# A minibinder at the sheet edge of an NTF2 family protein

The starting design is an 89-residue minibinder that lays one strand and one helix against a nuclear transport factor 2 (NTF2) family protein from Chitinophagaceae.

Target sequence: MNKFLLILFYSFISCASLAQSGVNEYKKMIDSAIIMQPAQLEGNVYLIDQNNQPYILESDKSEQKFKSISIEAKENRKLIKRGIRVWKILPVLVKNQLLITIVDFYVSYRRKNYSFLNGGGAKIKFEYSCEENQWVLIESNWSGI

Starting binder sequence: QKIDVTLTIEDEDGTTWTFKARTDLESLLDAIKDFIAAFSSDLDLEELVEKLSENLTDSEIVELVEEILKAKSSSSKSKIKRISFKVRD

The two are predicted to dock like this:
């Protein structure tokens, strides 16, 4: 992880700006959580949100090639048929902590069946500190299954 | 030792969704949470708990129910025709 990028990210988030762009700040933290994961796969990783809709990554500074997909769209079944690597992005905000779970799946499609093979994933935690007037990364853990 | 865990869900139009993990028994709850997270529709909580309870302790079931309630989406319209859950050692 490039520490300079983390410093810039934290500098951009302040208590004075939270009411102005709270949704944008959460999006940037989620994107940061995705791109900070070590590049461990060749090829594309397809990003989906909690509703299996495309997750759009707005910054692509990672060594990993990211794309997005709607898993449930029938026109994507041809692509999914050969198998694709999917990260499902699950952000949860509880009080002043943003918990981001990334579930790593290998997804394939055959004969009206979607198969999701679990490969593990990541848990990332940010906590807002009013004393420091910024969100602070307090945990990031990738584990296999 | 490793076990194979499979959850299969069939929706009303006949499309099936199969979620698989090879894990150990201590990680079974986490694998199930990942399956639930991968399926974005509202699940029949009572049926799911009934199917899973044979392989989980009471405290694990409570934790699972809490996770489902946190993840529940009010806007989901997926309808489930059948649920099947298997654990093999």
């Amino acid at each position: 992880m490039n520490k300079f990028l983390l410093i810039l990210f934290y500098s951009f988030i302040s208590c004075a700006s939270l009411a102005q762009s709270g949704v944008n700040e959460y999006k940037k933290m989620i994107d940061s959580a995705i791109i900070m994961q070590p590049a461990q796969l060749e090829g594309n990783v397809y990003l989906i949100d909690q509703n299996n809709q495309p997750y759009i990554l707005e910054s692509d500074k990672s060594e990993q090639k990211f794309k997005s997909i709607s898993i449930e769209a029938k026109e994507n079944r041809k692509l999914i048929k050969r198998g694709i690597r999917v990260w499902k992005i699950l952000p949860v905000l509880v009080k002043n902590q943003l918990l981001i779970t990334i579930v790593d799946f290998y997804v394939s499609y055959r004969r009206k069946n979607y198969s999701f093979l679990n490969g593990g994933g990541a848990k990332i935690k940010f906590e807002y500190s009013c004393e420091e007037n910024q969100w602070v990364l307090i945990e990031s853990n990738w584990s296999g299954i | 030792q490793k076990i194979d865990v499979t959850l299969t869900i069939e929706d009303e139009d006949g499309t099936t969704w199969t979620f698989k993990a090879r894990t150990d028994l201590e990680s079974l709850l986490d694998a199930i949470k990942d399956f639930i997270a991968a399926f974005s529709s509202d699940l029949d909580l009572e049926e799911l708990v009934e199917k899973l309870s044979e392989n989980l302790t009471d405290s694990e079931i409570v934790e699972l129910v809490e996770e489902i309630l946190k993840a529940k989406s009010s806007s989901s319209k997926s309808k489930i025709k059948r649920i099947s859950f298997k654990v093999r050692d």

The binder's second strand extends a target sheet, with Thr16, Thr18 and Lys20 pairing backbone to backbone with target Lys112, Tyr114, Phe116 and Asn118. Binder Trp17 and Phe19 cover aromatic side chains there, while the first helix meets target Lys88, Val103 and Phe105.

Nothing here is measured: the structures are predicted, and the model's interface score decides each outcome. All mutations are in the binder, and each variant is made from, and compared with, the best design so far.

## The paired strand and the first helix

Thr15→Ala, Thr16→Ala, Asp34→Ile and Ser73→Gly together rank far worse. The model cannot place this variant reliably. Originally, Thr15 rests on target Tyr114, and Thr16 and Asp34 hydrogen-bond to target Asn113 and Asn118, respectively. Losing these side chains may loosen both strand and helix.

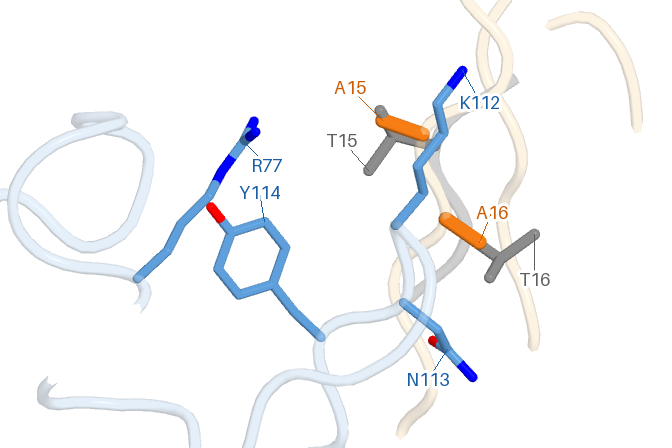
Thr16→Ala and Thr15→Ala near target Arg77, Lys112, Asn113 and Tyr114, with old side chains gray, new ones orange and target residues blue. These views use one predicted model apiece and draw its polar contacts as dashes; a bond that most other predictions lack is treated as absent in the text.

With Asp34→Asn and Asp42→Thr, the ranking is about the same. The amide, like the acid, touches target Val103 and hydrogen-bonds to Asn118, suggesting that the charge is dispensable. Position 42 has no lasting contact.

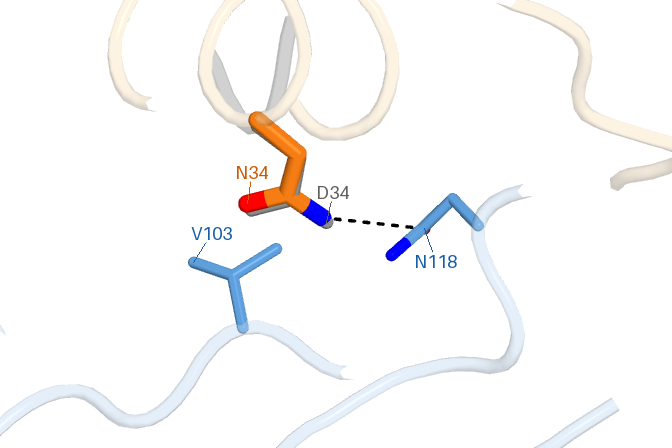
Asp34→Asn beside target Val103 and Asn118.

Ala31→Ser with Asp34→Glu is level by the score. Glu34 still meets target Val103 but forms no bond to Asn118, so that bond appears optional. Binder Ala38 leaves target Phe105, and position 31 remains unengaged.

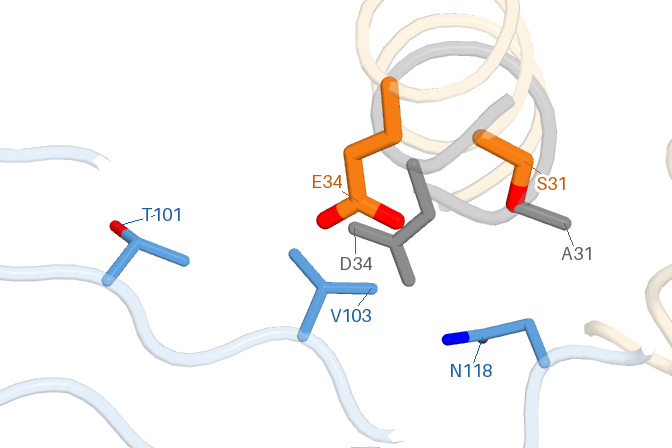
Asp34→Glu and Ala31→Ser with target Thr101, Val103 and Asn118.

Gly14→Ala, Thr15→Leu, Lys20→Glu and Ala38→Phe give a much poorer predicted binder, with no dependable placement. Ala38 normally lies against target Phe105, its backbone bonded to Asn52 and Lys88. A phenyl ring may not fit there, though any of the four mutations could contribute.

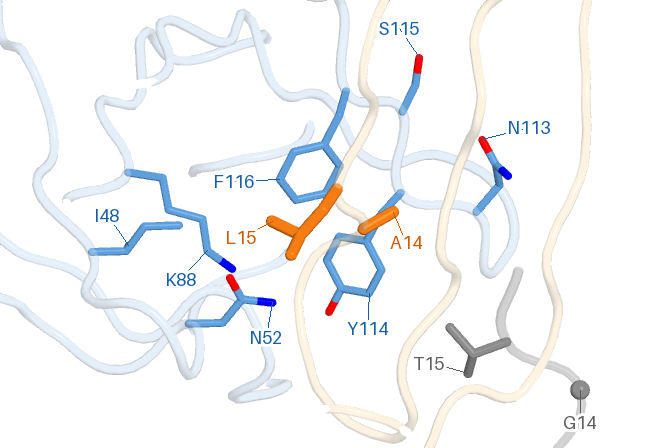
Thr15→Leu and Gly14→Ala, overlaid on the earlier pose, with target Ile48, Asn52, Lys88 and Asn113 through Phe116.

Asp34→Val and Phe35→Leu leave the ranking essentially unchanged. The binder shifts: Val34 touches target Asn118 without a hydrogen bond, and position 35 loses its faint contact with that residue. New contacts may compensate, from binder Arg22 to target Asn118 and Gly119, and from binder Leu43 to target Val92.

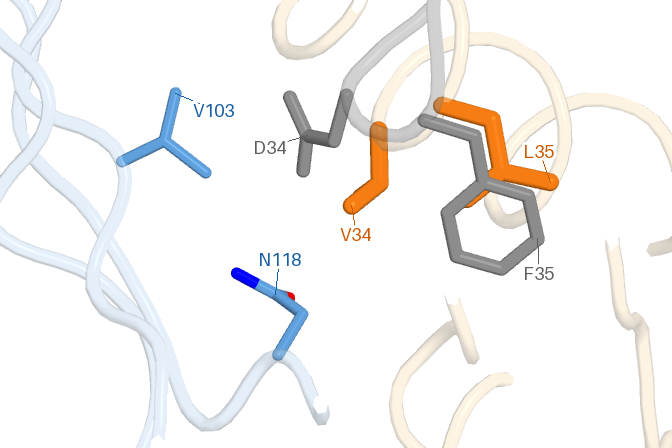
Asp34→Val and Phe35→Leu near target Val103 and Asn118.

## Side chains along the strand

The combination of Gly14→Met, Phe19→Asn, Arg22→Leu and Ser40→Asp is far inferior by the score. Its position on the target is uncertain. One plausible cost is the Phe19 ring, which covers target Phe116 as a small polar amide cannot.

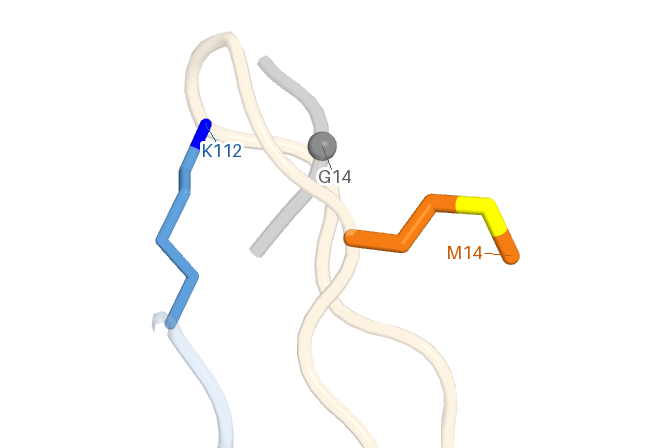
Gly14→Met, overlaid on the earlier pose, beside target Lys112.

A variant carrying Lys20→His, Ala21→Val, Asp34→Glu and Phe35→Trp ranks worse. His20 keeps the backbone pairing and adds contacts with target Ser115 and Leu117, while Val21 meets target Asn118 and Ile145. The binder shifts, and Glu34 trades the old contacts at that position for a salt bridge to target Lys123. These contacts do not readily explain the decline.

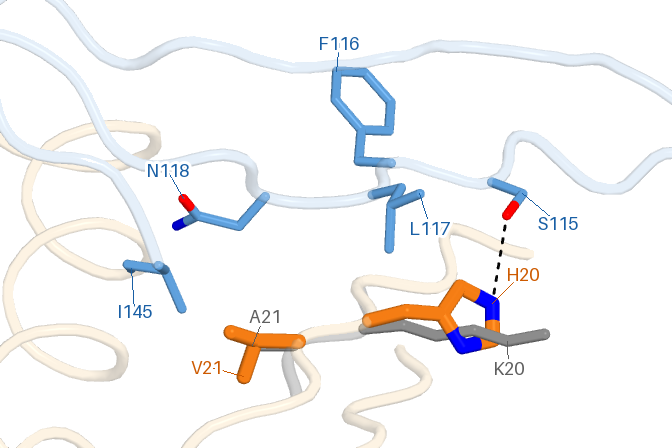
Lys20→His and Ala21→Val with target Ser115 through Asn118, and Ile145.

Thr15→Gln plus Thr18→Leu makes a poorer predicted binder. Gln15 gains a hydrogen bond to target Arg77, but Leu18, now against target Ser115, lacks the hydroxyl that bonds to Asn113. Backbone bonds from binder Asp13 to target Lys112 and from binder Thr16 to target Asn113 also vanish, suggesting a loosened strand end.

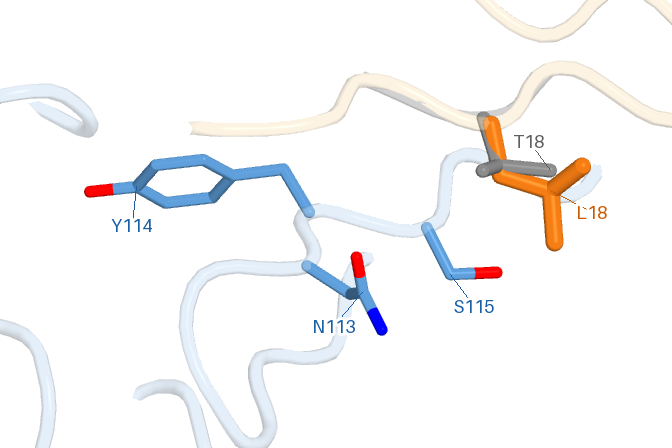
Thr18→Leu opposite target Asn113, Tyr114 and Ser115.

## The helix end and its neighbours

Asp24→Ser, Asp34→Asn, Ala38→Gly and Ser76→Lys together rank far better, replacing the start as the best design so far. Position 38 exchanges its contacts with target Asn52, Lys88 and Phe105 for a backbone bond to Gln50. The backbones of binder Asn34 and Phe35 now engage target Lys88, and binder Phe19 moves from target Phe116 to Phe105 and Asn118. Positions 24 and 76 make no persistent contact. Since Asn34 is neutral in an earlier variant, removing the methyl at 38 may be what lets the helix settle, but that mutation is never tested alone.

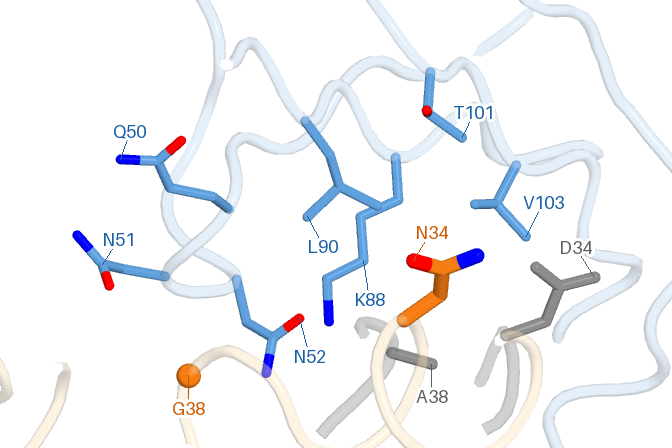
Asp34→Asn and Ala38→Gly with target Gln50, Asn51, Asn52, Lys88, Leu90, Thr101 and Val103.

On this background, Thr18→His, Lys20→Asn, Phe35→His and Ala37→Trp prove far inferior by the score. No trustworthy complex emerges. Possible causes include losing the Thr18 bond to target Asn113, losing the Phe35 contact with target Phe116, and adding bulk where Ala37 approaches target Asn52 and Lys88.

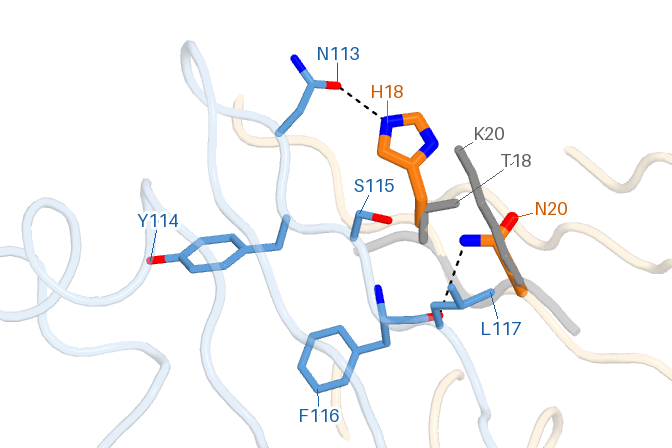
Thr18→His and Lys20→Asn along target Asn113 through Leu117.

## The aromatic face and the strand beside it

Phe19→Tyr and Phe39→Tyr yield a much poorer predicted binder. Tyr19 keeps target Phe105 and swaps Asn118 for Phe116. Position 39 no longer grazes target Asn52, and binder Ala37 loses its backbone bond to target Lys88. Burying a hydroxyl among rings may be costly, although the contact changes seem small for so large a fall.

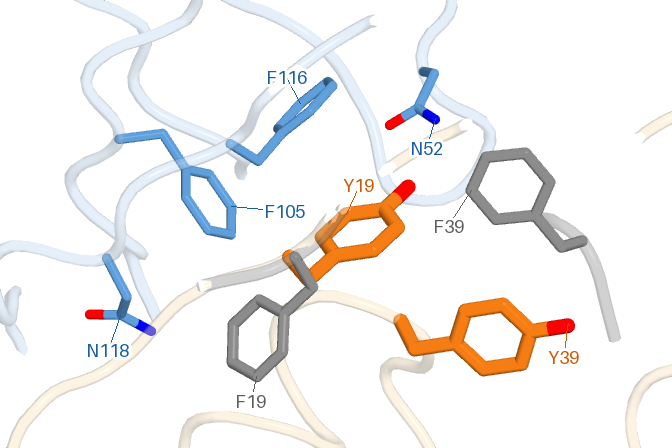
Phe19→Tyr and Phe39→Tyr with target Asn52, Phe105, Phe116 and Asn118.

Trp17→Phe with Lys20→Ile ranks about the same and is not carried forward. The smaller ring retains target Glu72 and Tyr114 while giving up Ile71 and Phe116. Ile20 reproduces the lysine's backbone pairing and its contact with target Leu117.

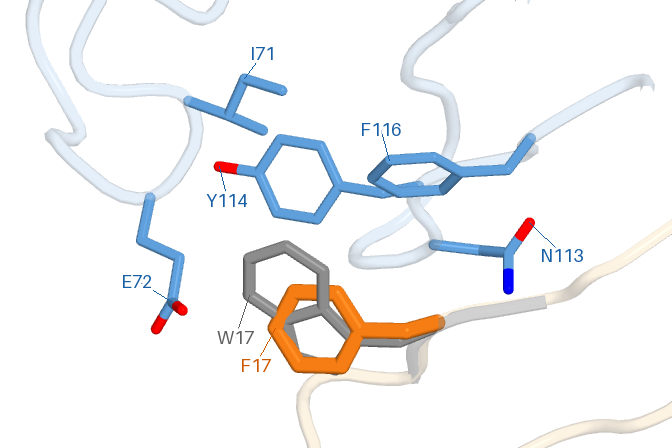
Trp17→Phe among target Ile71, Glu72, Asn113, Tyr114 and Phe116.

The pair Lys20→Ser and Thr23→Pro is superior by the score and joins the best design so far. Ser20 gives up target Leu117 but preserves the pairing. Pro23 reaches target Ile145, where threonine has no regular contact, and binder Lys2 gains a bond to that residue's backbone. The benefit may come from engaging this C-terminal residue.

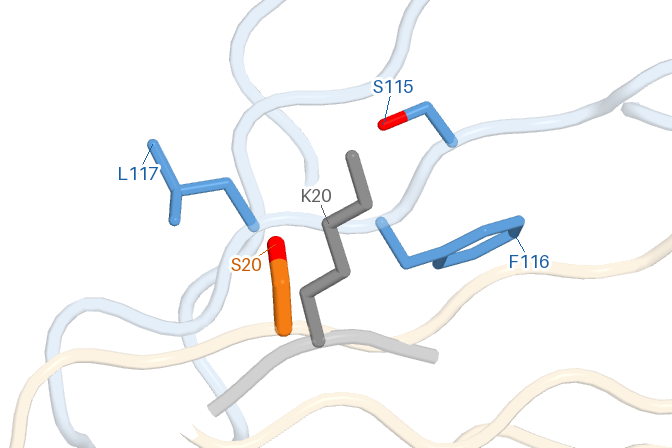
Lys20→Ser beside target Ser115, Phe116 and Leu117.

With Trp17→Gln and Lys72→Thr, the design ranks far worse. Gln17 still touches target Tyr114 and Phe116 and now hydrogen-bonds to Glu72, but an amide probably covers these rings less well than an indole. Binder Lys2 loses its bond to target Ile145, and binder Thr16 its backbone bond to target Asn113. Binder position 72 stays off the interface.

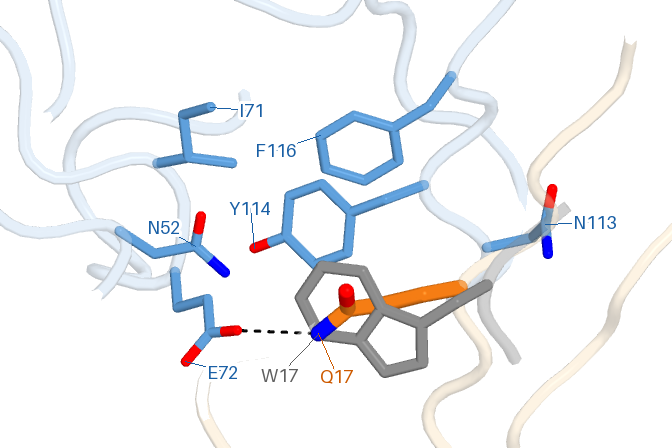
Trp17→Gln with target Asn52, Ile71, Glu72, Asn113, Tyr114 and Phe116.

Trp17→Arg combined with Asn34→Val is a much poorer predicted binder. The pose moves, and the same Lys2 and Thr16 bonds disappear. Arg17 stays against target Tyr114 and Phe116 but loses Glu72, despite their opposite charges. Position 34 leaves target Val103 and only brushes Asn118, its former hydrogen-bond partner. Valine is tolerated there in an earlier background, so the missing ring is the likelier cause.

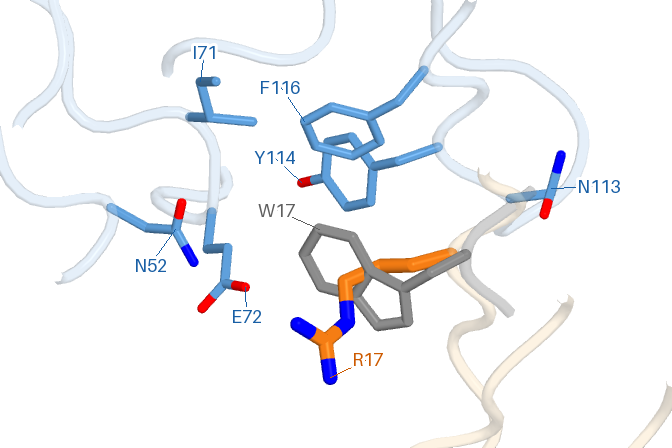
Trp17→Arg with target Asn52, Ile71, Glu72, Asn113, Tyr114 and Phe116.

## The target's C terminus

Ser27→Met and Asp30→Gln rank better and are kept. Both original residues merely skim target Ile145, whereas the longer replacements lie against it, probably burying more nonpolar surface. Removing an acid near the terminal carboxylate may also help. Binder Ser74 gains a hydrogen bond to target Asn51, while the bond from binder Lys2 is lost.

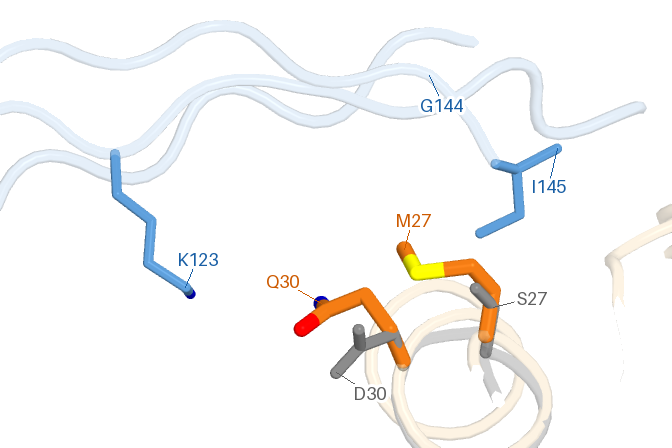
Ser27→Met and Asp30→Gln near target Lys123, Gly144 and Ile145.

## The whole interface

This last variant is the best overall and ranks far better than the start, with a confidently predicted interface. It carries Lys20→Ser, Thr23→Pro, Asp24→Ser, Ser27→Met, Asp30→Gln, Asp34→Asn, Ala38→Gly and Ser76→Lys. In its model, binder Glu67 and Lys76 also form salt bridges with target Lys123 and Glu72, respectively.

Final binder sequence: QKIDVTLTIEDEDGTTWTFSARPSLEMLLQAIKNFIAGFSSDLDLEELVEKLSENLTDSEIVELVEEILKAKSSSKKSKIKRISFKVRD

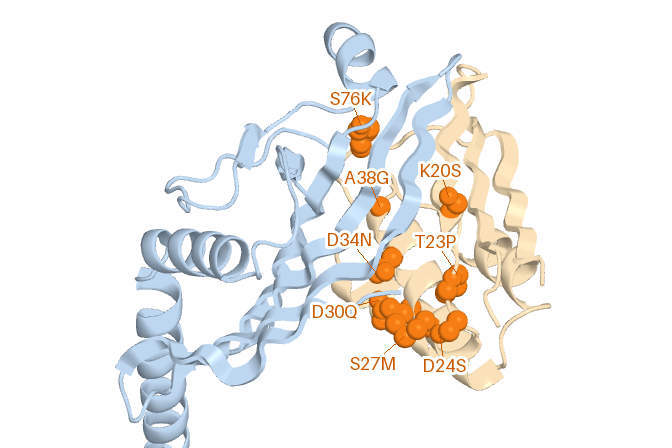
The final complex, with the target pale blue, the binder pale orange and side chains that differ from the start as orange spheres.

The predictions favor a binder strand paired with target Lys112 through Asn118, with threonines at binder positions 16 and 18 bonding to target Asn113. Binder position 20 seems to act mainly through its backbone, accepting lysine, isoleucine or serine. Over target Phe105, Tyr114 and Phe116, they favor rings: tryptophan or phenylalanine at binder position 17, and phenylalanine at 19.

On the binder helix, they favor small residues at 37 and 38, and longer uncharged ones at 27 and 30 that reach target Ile145. Position 34 appears more forgiving. The changes to avoid, each seen only alongside other mutations, are polar replacements at 17 or 19 (even tyrosine at 19), loss of the strand's threonines, and bulky rings at 37 or 38.